How does a small protein grip a surface where greasy side chains lie among long, positively charged ones? It has to cover the first kind while leaving the second either water or a polar partner. That is the problem posed by this site, a patch of helices and loops on a DNA-binding protein from Synergistota.

Target sequence: MLSAASPILLTSTGRWSTMQRDGVKERIISQWLEKAEQDLKAAEALASGETFLYFPACFHAQQAVEKFLKALLTDLQVEFPKTHSIEYLIQLLKPHFPALPPVLLDAMDLSHFAVETRYPGDLPEPGREETLEAIQIAIKVKERVLEILGR

The starting minibinder, 70 residues long: QTYTVNQLLDMLADRFAGDAGATEEELAPLIQAVIDSMPDDPLADVINAEIFKLIVQMVKDELEERARRQ

Structure prediction before any mutation:
């Protein structure tokens, strides 16, 4: 459609490039959300089996949360490095909220499932209850992030 | 160096300002080289083929618009 942007958007934001840049931003946000959803679905599948793959399920729950938070940072146009630290992403988000939603603070409980160590770690497998709790945190983060993004 | 989306788009338009009139096929490898030089930027992880094509198209259109304003 030739009239995808209104003249008001061009004048009120000062530039047509701002309107077009919002289109790229929205698609990048969608990429973060799609990748986060894939991690969440992987976590749920890994936690539904008869096996003891609960640490991989927790890892994917943690990865989903990271990507949901990266979607928020992208929307806010906040720079962030390649990181697996939920705490660091939360610190970047804090200035943009008078009070951070409690579920995003709960997400810090998933931090120890990040697999950023390049050295062997002898971490015990989480149990079923811990795994299901991690997945529930990730689901609640998803719901809150989508609400904030108006999706 | 990391970029927001808007900073990335501005940087690309500024870097290729001398290429007004270039086709998307001519710009794409130049823009790809810039993105390939950003392995530590999380944006590189989420720019798929569809988004890359949009970026190339938008940079091309911006360069043409800048040329009209001069």
């Amino acid at each position: 459609m030739l009239s995808a942007a209104s003249p008001i958007l061009l004048t009120s934001t000062g530039r047509w490039s701002t309107m077009q840049r919002d289109g790229v931003k929205e698609r990048i946000i969608s990429q973060w959300l799609e990748k986060a959803e894939q991690d969440l679905k992987a976590a749920e599948a890994l936690a539904s089996g008869e096996t003891f793959l609960y640490f991989p399920a927790c890892f994917h729950a943690q990865q989903a949360v990271e990507k949901f938070l990266k979607a928020l940072l992208t929307d806010l146009q906040v720079e962030f490095p390649k990181t697996h630290s939920i705490e660091y992403l939360i610190q970047l988000l804090k200035p943009h909220f008078p009070a951070l939603p409690p579920v995003l603070l709960d997400a810090m409980d998933l931090s120890h499932f990040a697999v950023e160590t390049r050295y062997p770690g002898d971490l015990p497998e989480p149990g079923r209850e811990e795994t299901l709790e991690a997945i529930q945190i990730a689901i609640k983060v998803k719901e809150r992030v989508l609400e904030i993004l108006g999706r | 160096q990391t970029y927001t989306v808007n900073q990335l788009l501005d940087m690309l338009a500024d870097r290729f300002a001398g290429d007004a009139g270039a086709t998307e096929e001519e710009l794409a490898p130049l823009i790809q080289a810039v993105i390939d030089s950003m392995p530590d930027d999380p944006l590189a992880d989420v720019i798929n083929a569809e988004i890359f094509k949009l970026i190339v198209q938008m940079v091309k259109d911006e360069l043409e618009e800048r040329a009209r304003r001069q």

All structures and binding effects here are computed rather than measured, and may be mistaken. Each step changes the parent sequence, meaning the best binder so far.

Problem: What is the predicted binding outcome of P29A+F52L+I55V?

Solution: A large reduction, so the parent sequence stays. In the binder's last helix, Ile55 rests against target Val24, while binder Pro29 and Phe52 make no lasting contact. The variant cannot be placed reliably on the target. Shorter side chains might weaken the interface or the binder's own fold.

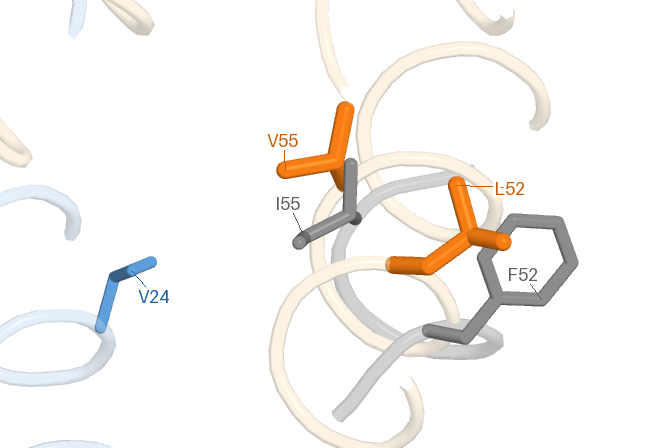
I55V and F52L with target Val24; old side chains are gray, new ones orange and target residues blue. Here and below, any dashes link polar atoms that lie close in one sampled model; some don't hold up in repeat predictions, and the text doesn't count them.

Problem: Is predicted binding impaired by D41E+E50D+I51M?

Solution: Yes, impaired, and the changes are dropped. Binder Glu50 forms a salt bridge with target Arg27 that aspartate loses, probably because it is shorter. Binder Met51 keeps isoleucine's contacts with target Arg27 and Ile28 and adds Gln31, but binder Leu43 leaves target Ile28. Loop position 41 only grazes the target either way.

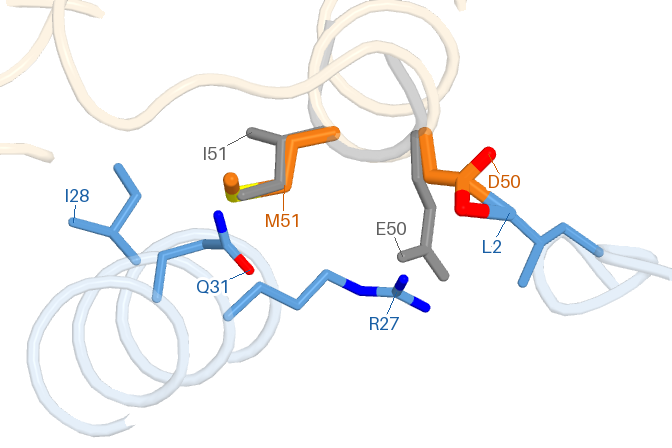
I51M and E50D, with the old binder laid onto the new pose, beside target Leu2, Arg27, Ile28 and Gln31.

Problem: Is V5N+L9V+D45Q expected to hold the target more firmly than the parent sequence does?

Solution: No, far less firmly, so it is discarded. In the binder's first helix, Val5 and Leu9 both cover target Val24, while in its third, Asp45 pairs with target Lys82. No dependable complex emerges. Added polarity, shorter reach and lost charge could each contribute.

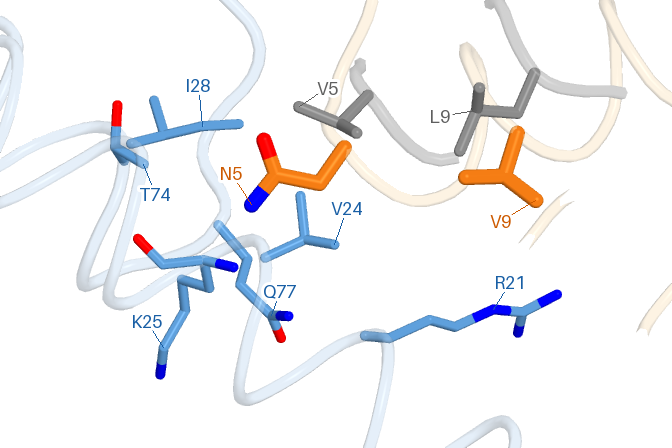
V5N and L9V with target Arg21, Val24, Lys25, Ile28, Thr74 and Gln77.

Problem: The V46A+I51R+R69L variant and the parent sequence are predicted to bind about equally. True or false?

Solution: False; the variant fares far worse and is dropped. Binder Val46 nestles against target Gln31, Trp32 and Lys35, and binder Ile51 against target Arg27 and Ile28; position 69 has no steady partner. The variant's placement is uncertain, but alanine plausibly leaves a gap, and arginine would bring like charge toward target Arg27.

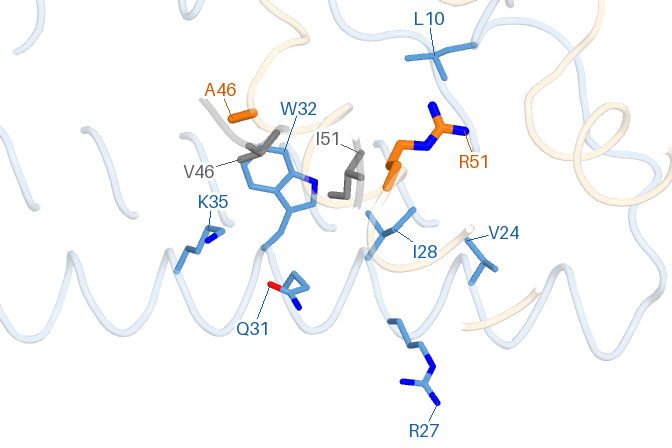
I51R and V46A with target Val24, Arg27, Ile28, Gln31, Trp32 and Lys35.

Problem: Would the N6L+V46A+E62D variant be expected to bind less well than the parent sequence?

Solution: Yes, much weaker binding is predicted, and the parent stays. Binder Asn6 lies against target Arg21 and Gln77, with a backbone hydrogen bond to the latter, and binder Glu62 leans on target Trp16. Again a variant containing V46A finds no convincing fit, though that change is never tested alone.

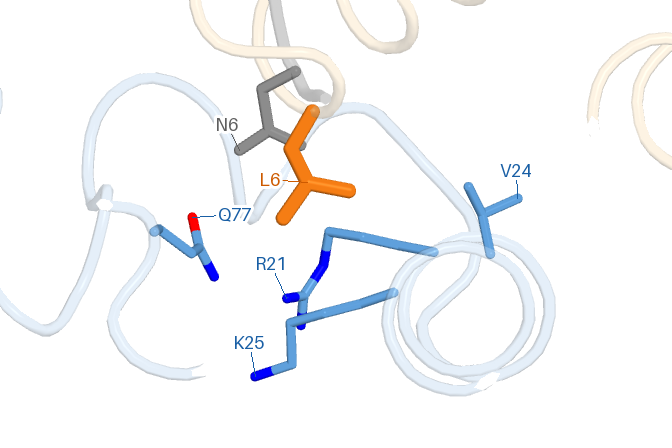
N6L with target Arg21, Val24, Lys25 and Gln77.

Problem: What does N48H do to predicted binding?

Solution: It reduces it, so asparagine stays. In a binder loop, Asn48 only brushes target Gln31, whereas histidine presses against it and forms a hydrogen bond. The contacts do not explain the loss, a reminder that an added bond need not improve a design.

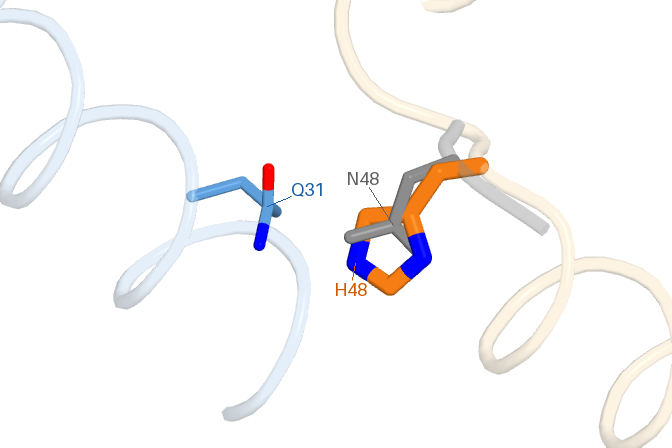
N48H with target Gln31.

Problem: Does D41Y+P42Q+I55L impair modelled binding?

Solution: Yes, and it is set aside. Pro42, in the binder's third helix, sits against target Trp32, Phe80, Pro81 and Lys82. Glutamine gains a hydrogen bond to target Lys70 but loses target Pro81, and binder Pro39 loses its backbone bond to target Lys82. Binder Leu55 still meets target Val24. Proline's rigid ring may organize this corner, although its effect is not isolated.

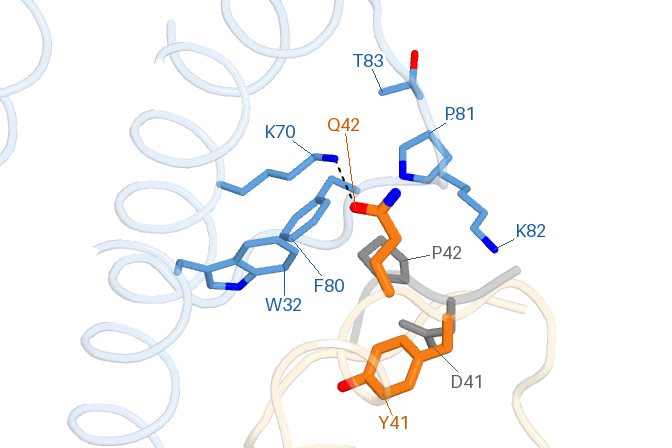
P42Q and D41Y with target Trp32, Lys70, Phe80, Pro81 and Lys82.

Problem: I'm curious: does L9V leave the target bound more firmly in the prediction?

Solution: No, far less firmly, so leucine stays. Binder Leu9 spans target Arg21 and Val24, but valine reaches only the arginine. Binder Ile55, Val5 and Thr4 also lose their links to target Val24 and Ile28 and the hydrogen bond to target Gln77, respectively. A new salt bridge from binder Glu62 to target Arg21 does not compensate. This lone change suggests that leucine's reach helps seat the surrounding interface.

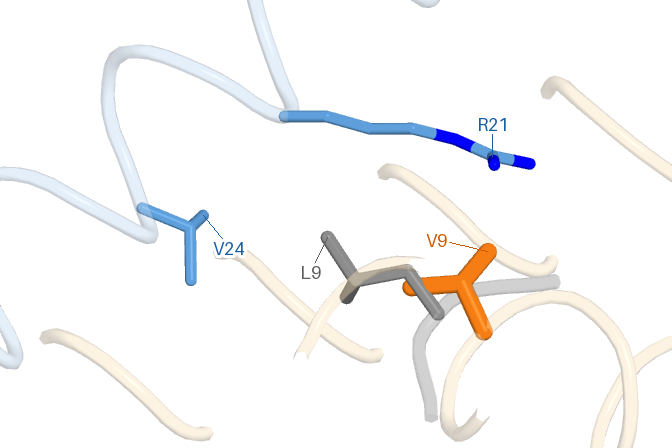
L9V with target Arg21 and Val24.

Problem: The Y3H variant and the parent sequence are predicted to bind about equally. True or false?

Solution: False; the variant is predicted to bind better and becomes the parent sequence. Near the binder's amino terminus, tyrosine and histidine both merely skim target Glu79, so the contacts leave the gain unexplained.

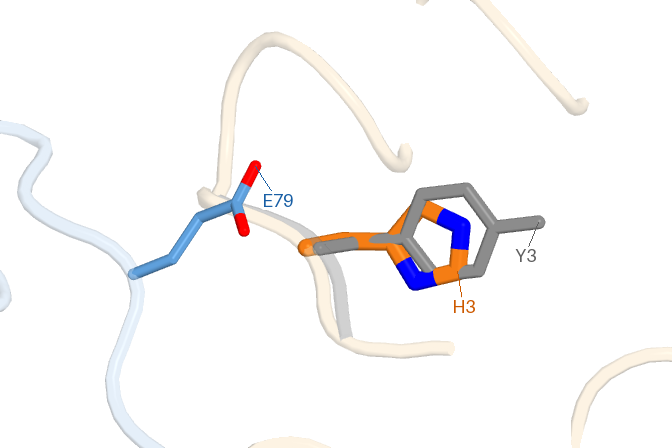
Y3H with target Glu79.

Problem: Would the P39E+L54F+V59M variant be predicted to bind less well than the parent sequence?

Solution: Yes, far weaker binding is expected, and the changes are dropped. Binder Pro39 makes its backbone bond to target Lys82, binder Leu54 fits against target Val24 and Arg27, and binder Val59 grazes target Trp16. The variant has no trustworthy bound arrangement; a loosened loop or a crowded helix face might be responsible.

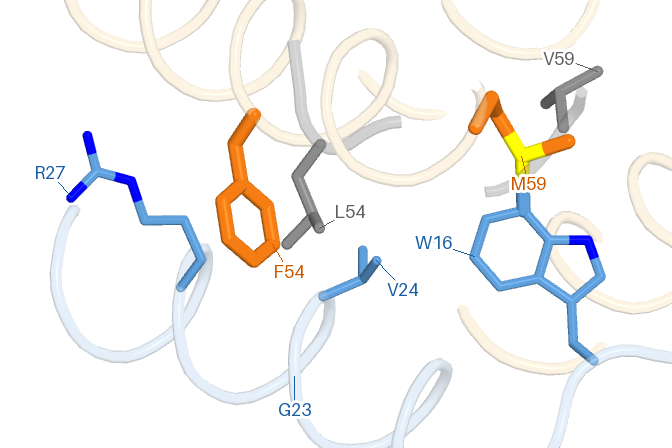
L54F and V59M with target Trp16, Gly23, Val24 and Arg27.

Problem: What is the computed binding outcome of Q7K+D10Q+L43V?

Solution: A reduction, so the parent stays. Binder Lys7 gains a salt bridge to target Glu79. However, neutralizing binder Asp10 trades a salt bridge to target Arg21 and a hydrogen bond to target Trp16 for a hydrogen bond to target Arg15. Binder positions 43 and 5 also ease away from target Ile28, and the hold on target Gln77 loosens. The new charge pair apparently cannot repay these losses.

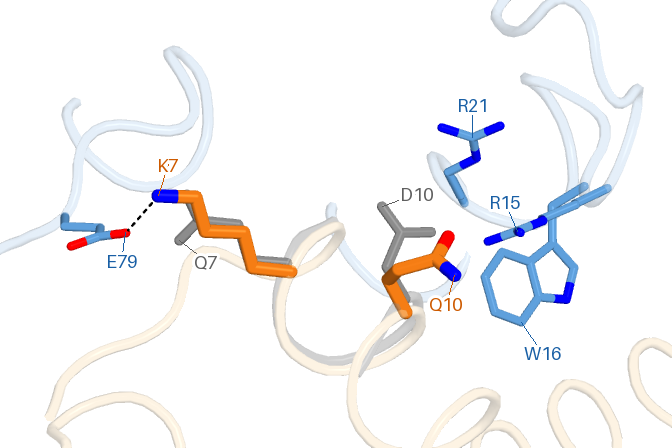
D10Q and Q7K with target Arg15, Trp16, Arg21 and Glu79.

Problem: Is predicted binding impaired by V5Y+N6D+L43I?

Solution: Yes, severely, and the variant is discarded. Binder Asp6 pairs with target Arg21, and binder Ile43 still meets target Ile28. But binder positions 5 and 6 lose their backbone bonds to target Gln77, and positions 5 and 55 both leave target Val24. Bulky tyrosine may wedge these surfaces apart.

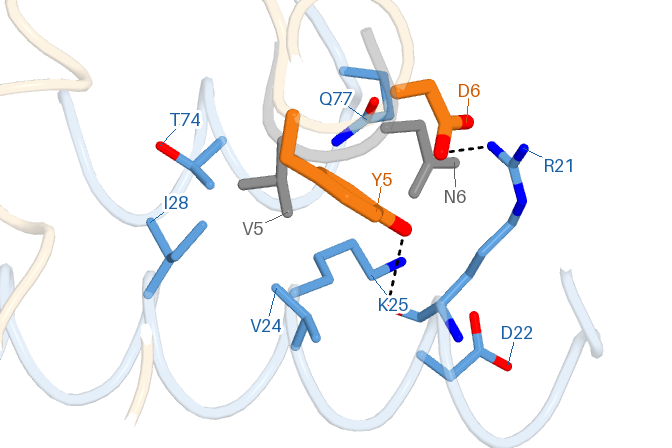
V5Y and N6D with target Arg21, Val24, Lys25, Ile28 and Gln77.

Problem: Is D10E+D41Y+I55L modelled to hold the target more firmly than the parent sequence does?

Solution: No, less firmly, so it is not kept. Binder Glu10 retains aspartate's charge yet loses its bonds to target Trp16 and Arg21, suggesting that length matters too. Binder Leu55 and Tyr41 hardly reach the target, and binder Val5 and Leu43 slip off target Ile28. The blame cannot be assigned to one change.

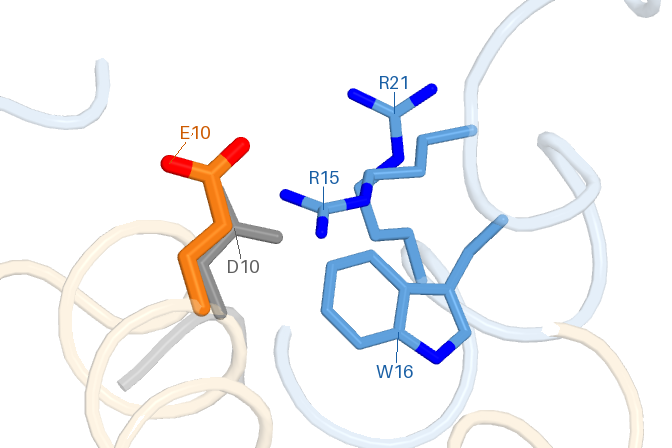
D10E with target Arg15, Trp16 and Arg21.

Problem: The P42L+E50M+L54Y variant and the parent sequence are predicted to bind about equally. True or false?

Solution: False; the variant fares far worse and is dropped. It removes the binder's proline beside target Trp32 and Phe80, removes an acid that in this parent only brushes target Arg27, and enlarges the side chain facing target Val24. Poor shape matching is plausible, but the modelled complex is too uncertain to tell.

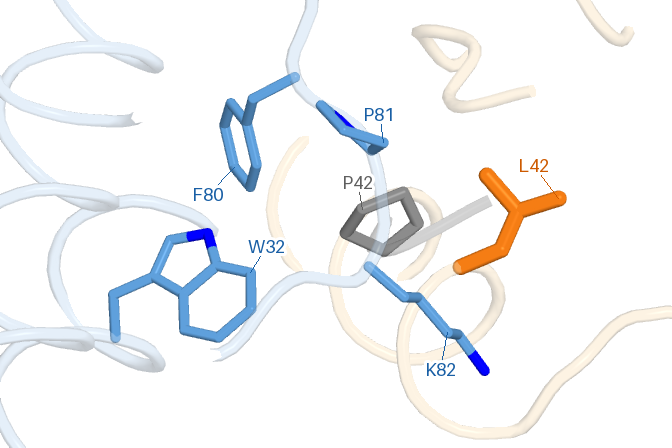
P42L, with the variant laid onto the earlier design's pose, beside target Trp32, Phe80, Pro81 and Lys82.

Problem: Would the A13Y+E62T+R69S variant be expected to bind less well than the parent sequence?

Solution: No; better binding is predicted, and all three changes are kept. In the binder's first helix, Ala13 touches target Trp16, while tyrosine covers target Arg15 as well. Binder Asp10 gains a salt bridge to that arginine, and binder Leu9 a backbone bond to the tryptophan. Binder positions 62 and 69 lose contact, so tyrosine's broad ring is the likeliest contributor, though it is not tested alone.

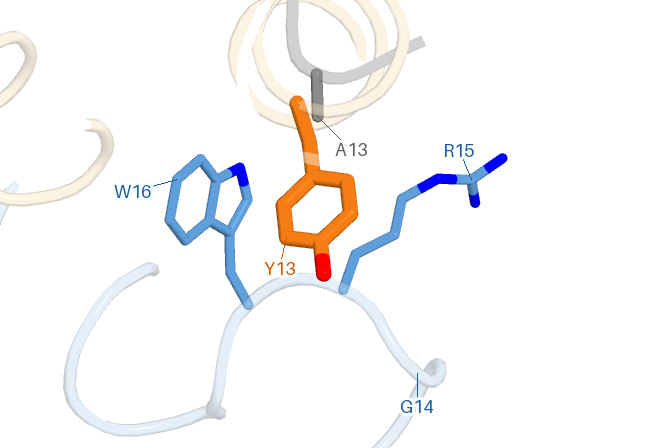
A13Y with target Gly14, Arg15 and Trp16.

Problem: What is the predicted binding outcome of P39T+M58F+S69Q?

Solution: A large reduction, so the parent stays. Binder Met58 lies against target Trp16, Gln20 and Val24, where a rigid ring may fit less readily than flexible methionine. Replacing binder Pro39 could also disturb its bond to target Lys82, while binder Ser69 has no steady contact to lose. Without a reliable structure, these remain guesses.

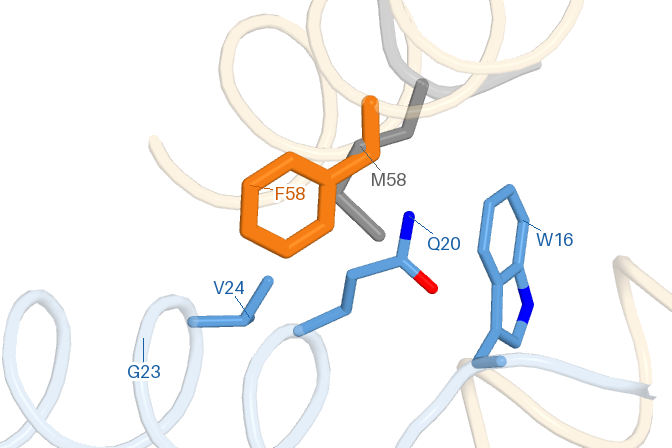
M58F with target Trp16, Gln20, Gly23 and Val24.

The best design overall carries Y3H+A13Y+E62T+R69S and is predicted to bind far better than the start.

Its sequence: QTHTVNQLLDMLYDRFAGDAGATEEELAPLIQAVIDSMPDDPLADVINAEIFKLIVQMVKDTLEERARSQ

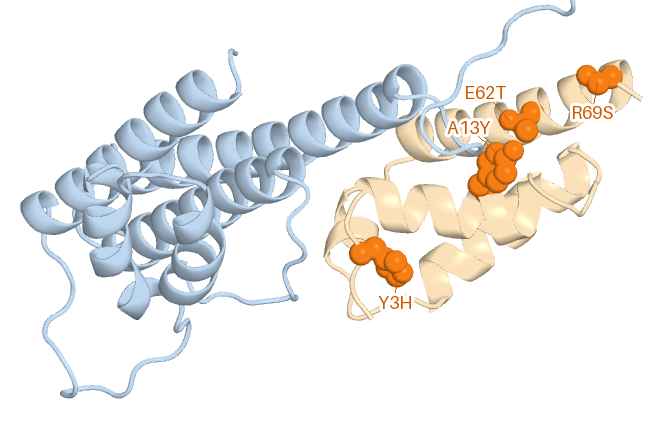
The whole final complex, with the target pale blue, the binder pale orange and side chains that differ from the start as orange spheres.

The predictions favor a binder that covers target Val24 and Ile28 with nonaromatic, hydrophobic side chains, here its Val5, Leu9, Ile51, Leu54 and Met58. The evidence is cleanest for Leu9. Beside them, the binder's compact Pro42 and Val46 meet target Trp32, and its aromatic Tyr13 covers target Arg15 and Trp16. Around the rim, the binder's acids answer positive charges: Asp10 pairs with target Arg15 and Arg21, Asp14 with target Arg15, Asp45 with target Lys82, and Glu50 with target Arg27. Binder Thr4 and Asn6 hydrogen-bond to target Gln77, and histidine is preferred to tyrosine at binder position 3, for unclear reasons.

The predictions argue against valine at binder position 9 and histidine at 48. Less certainly, because the changes come in groups, they discourage aromatic rings at 5, 54 or 58, positive charge at 51, replacing Asp10 or the prolines at 39 and 42, and giving up hydrophobic fit for a new polar contact.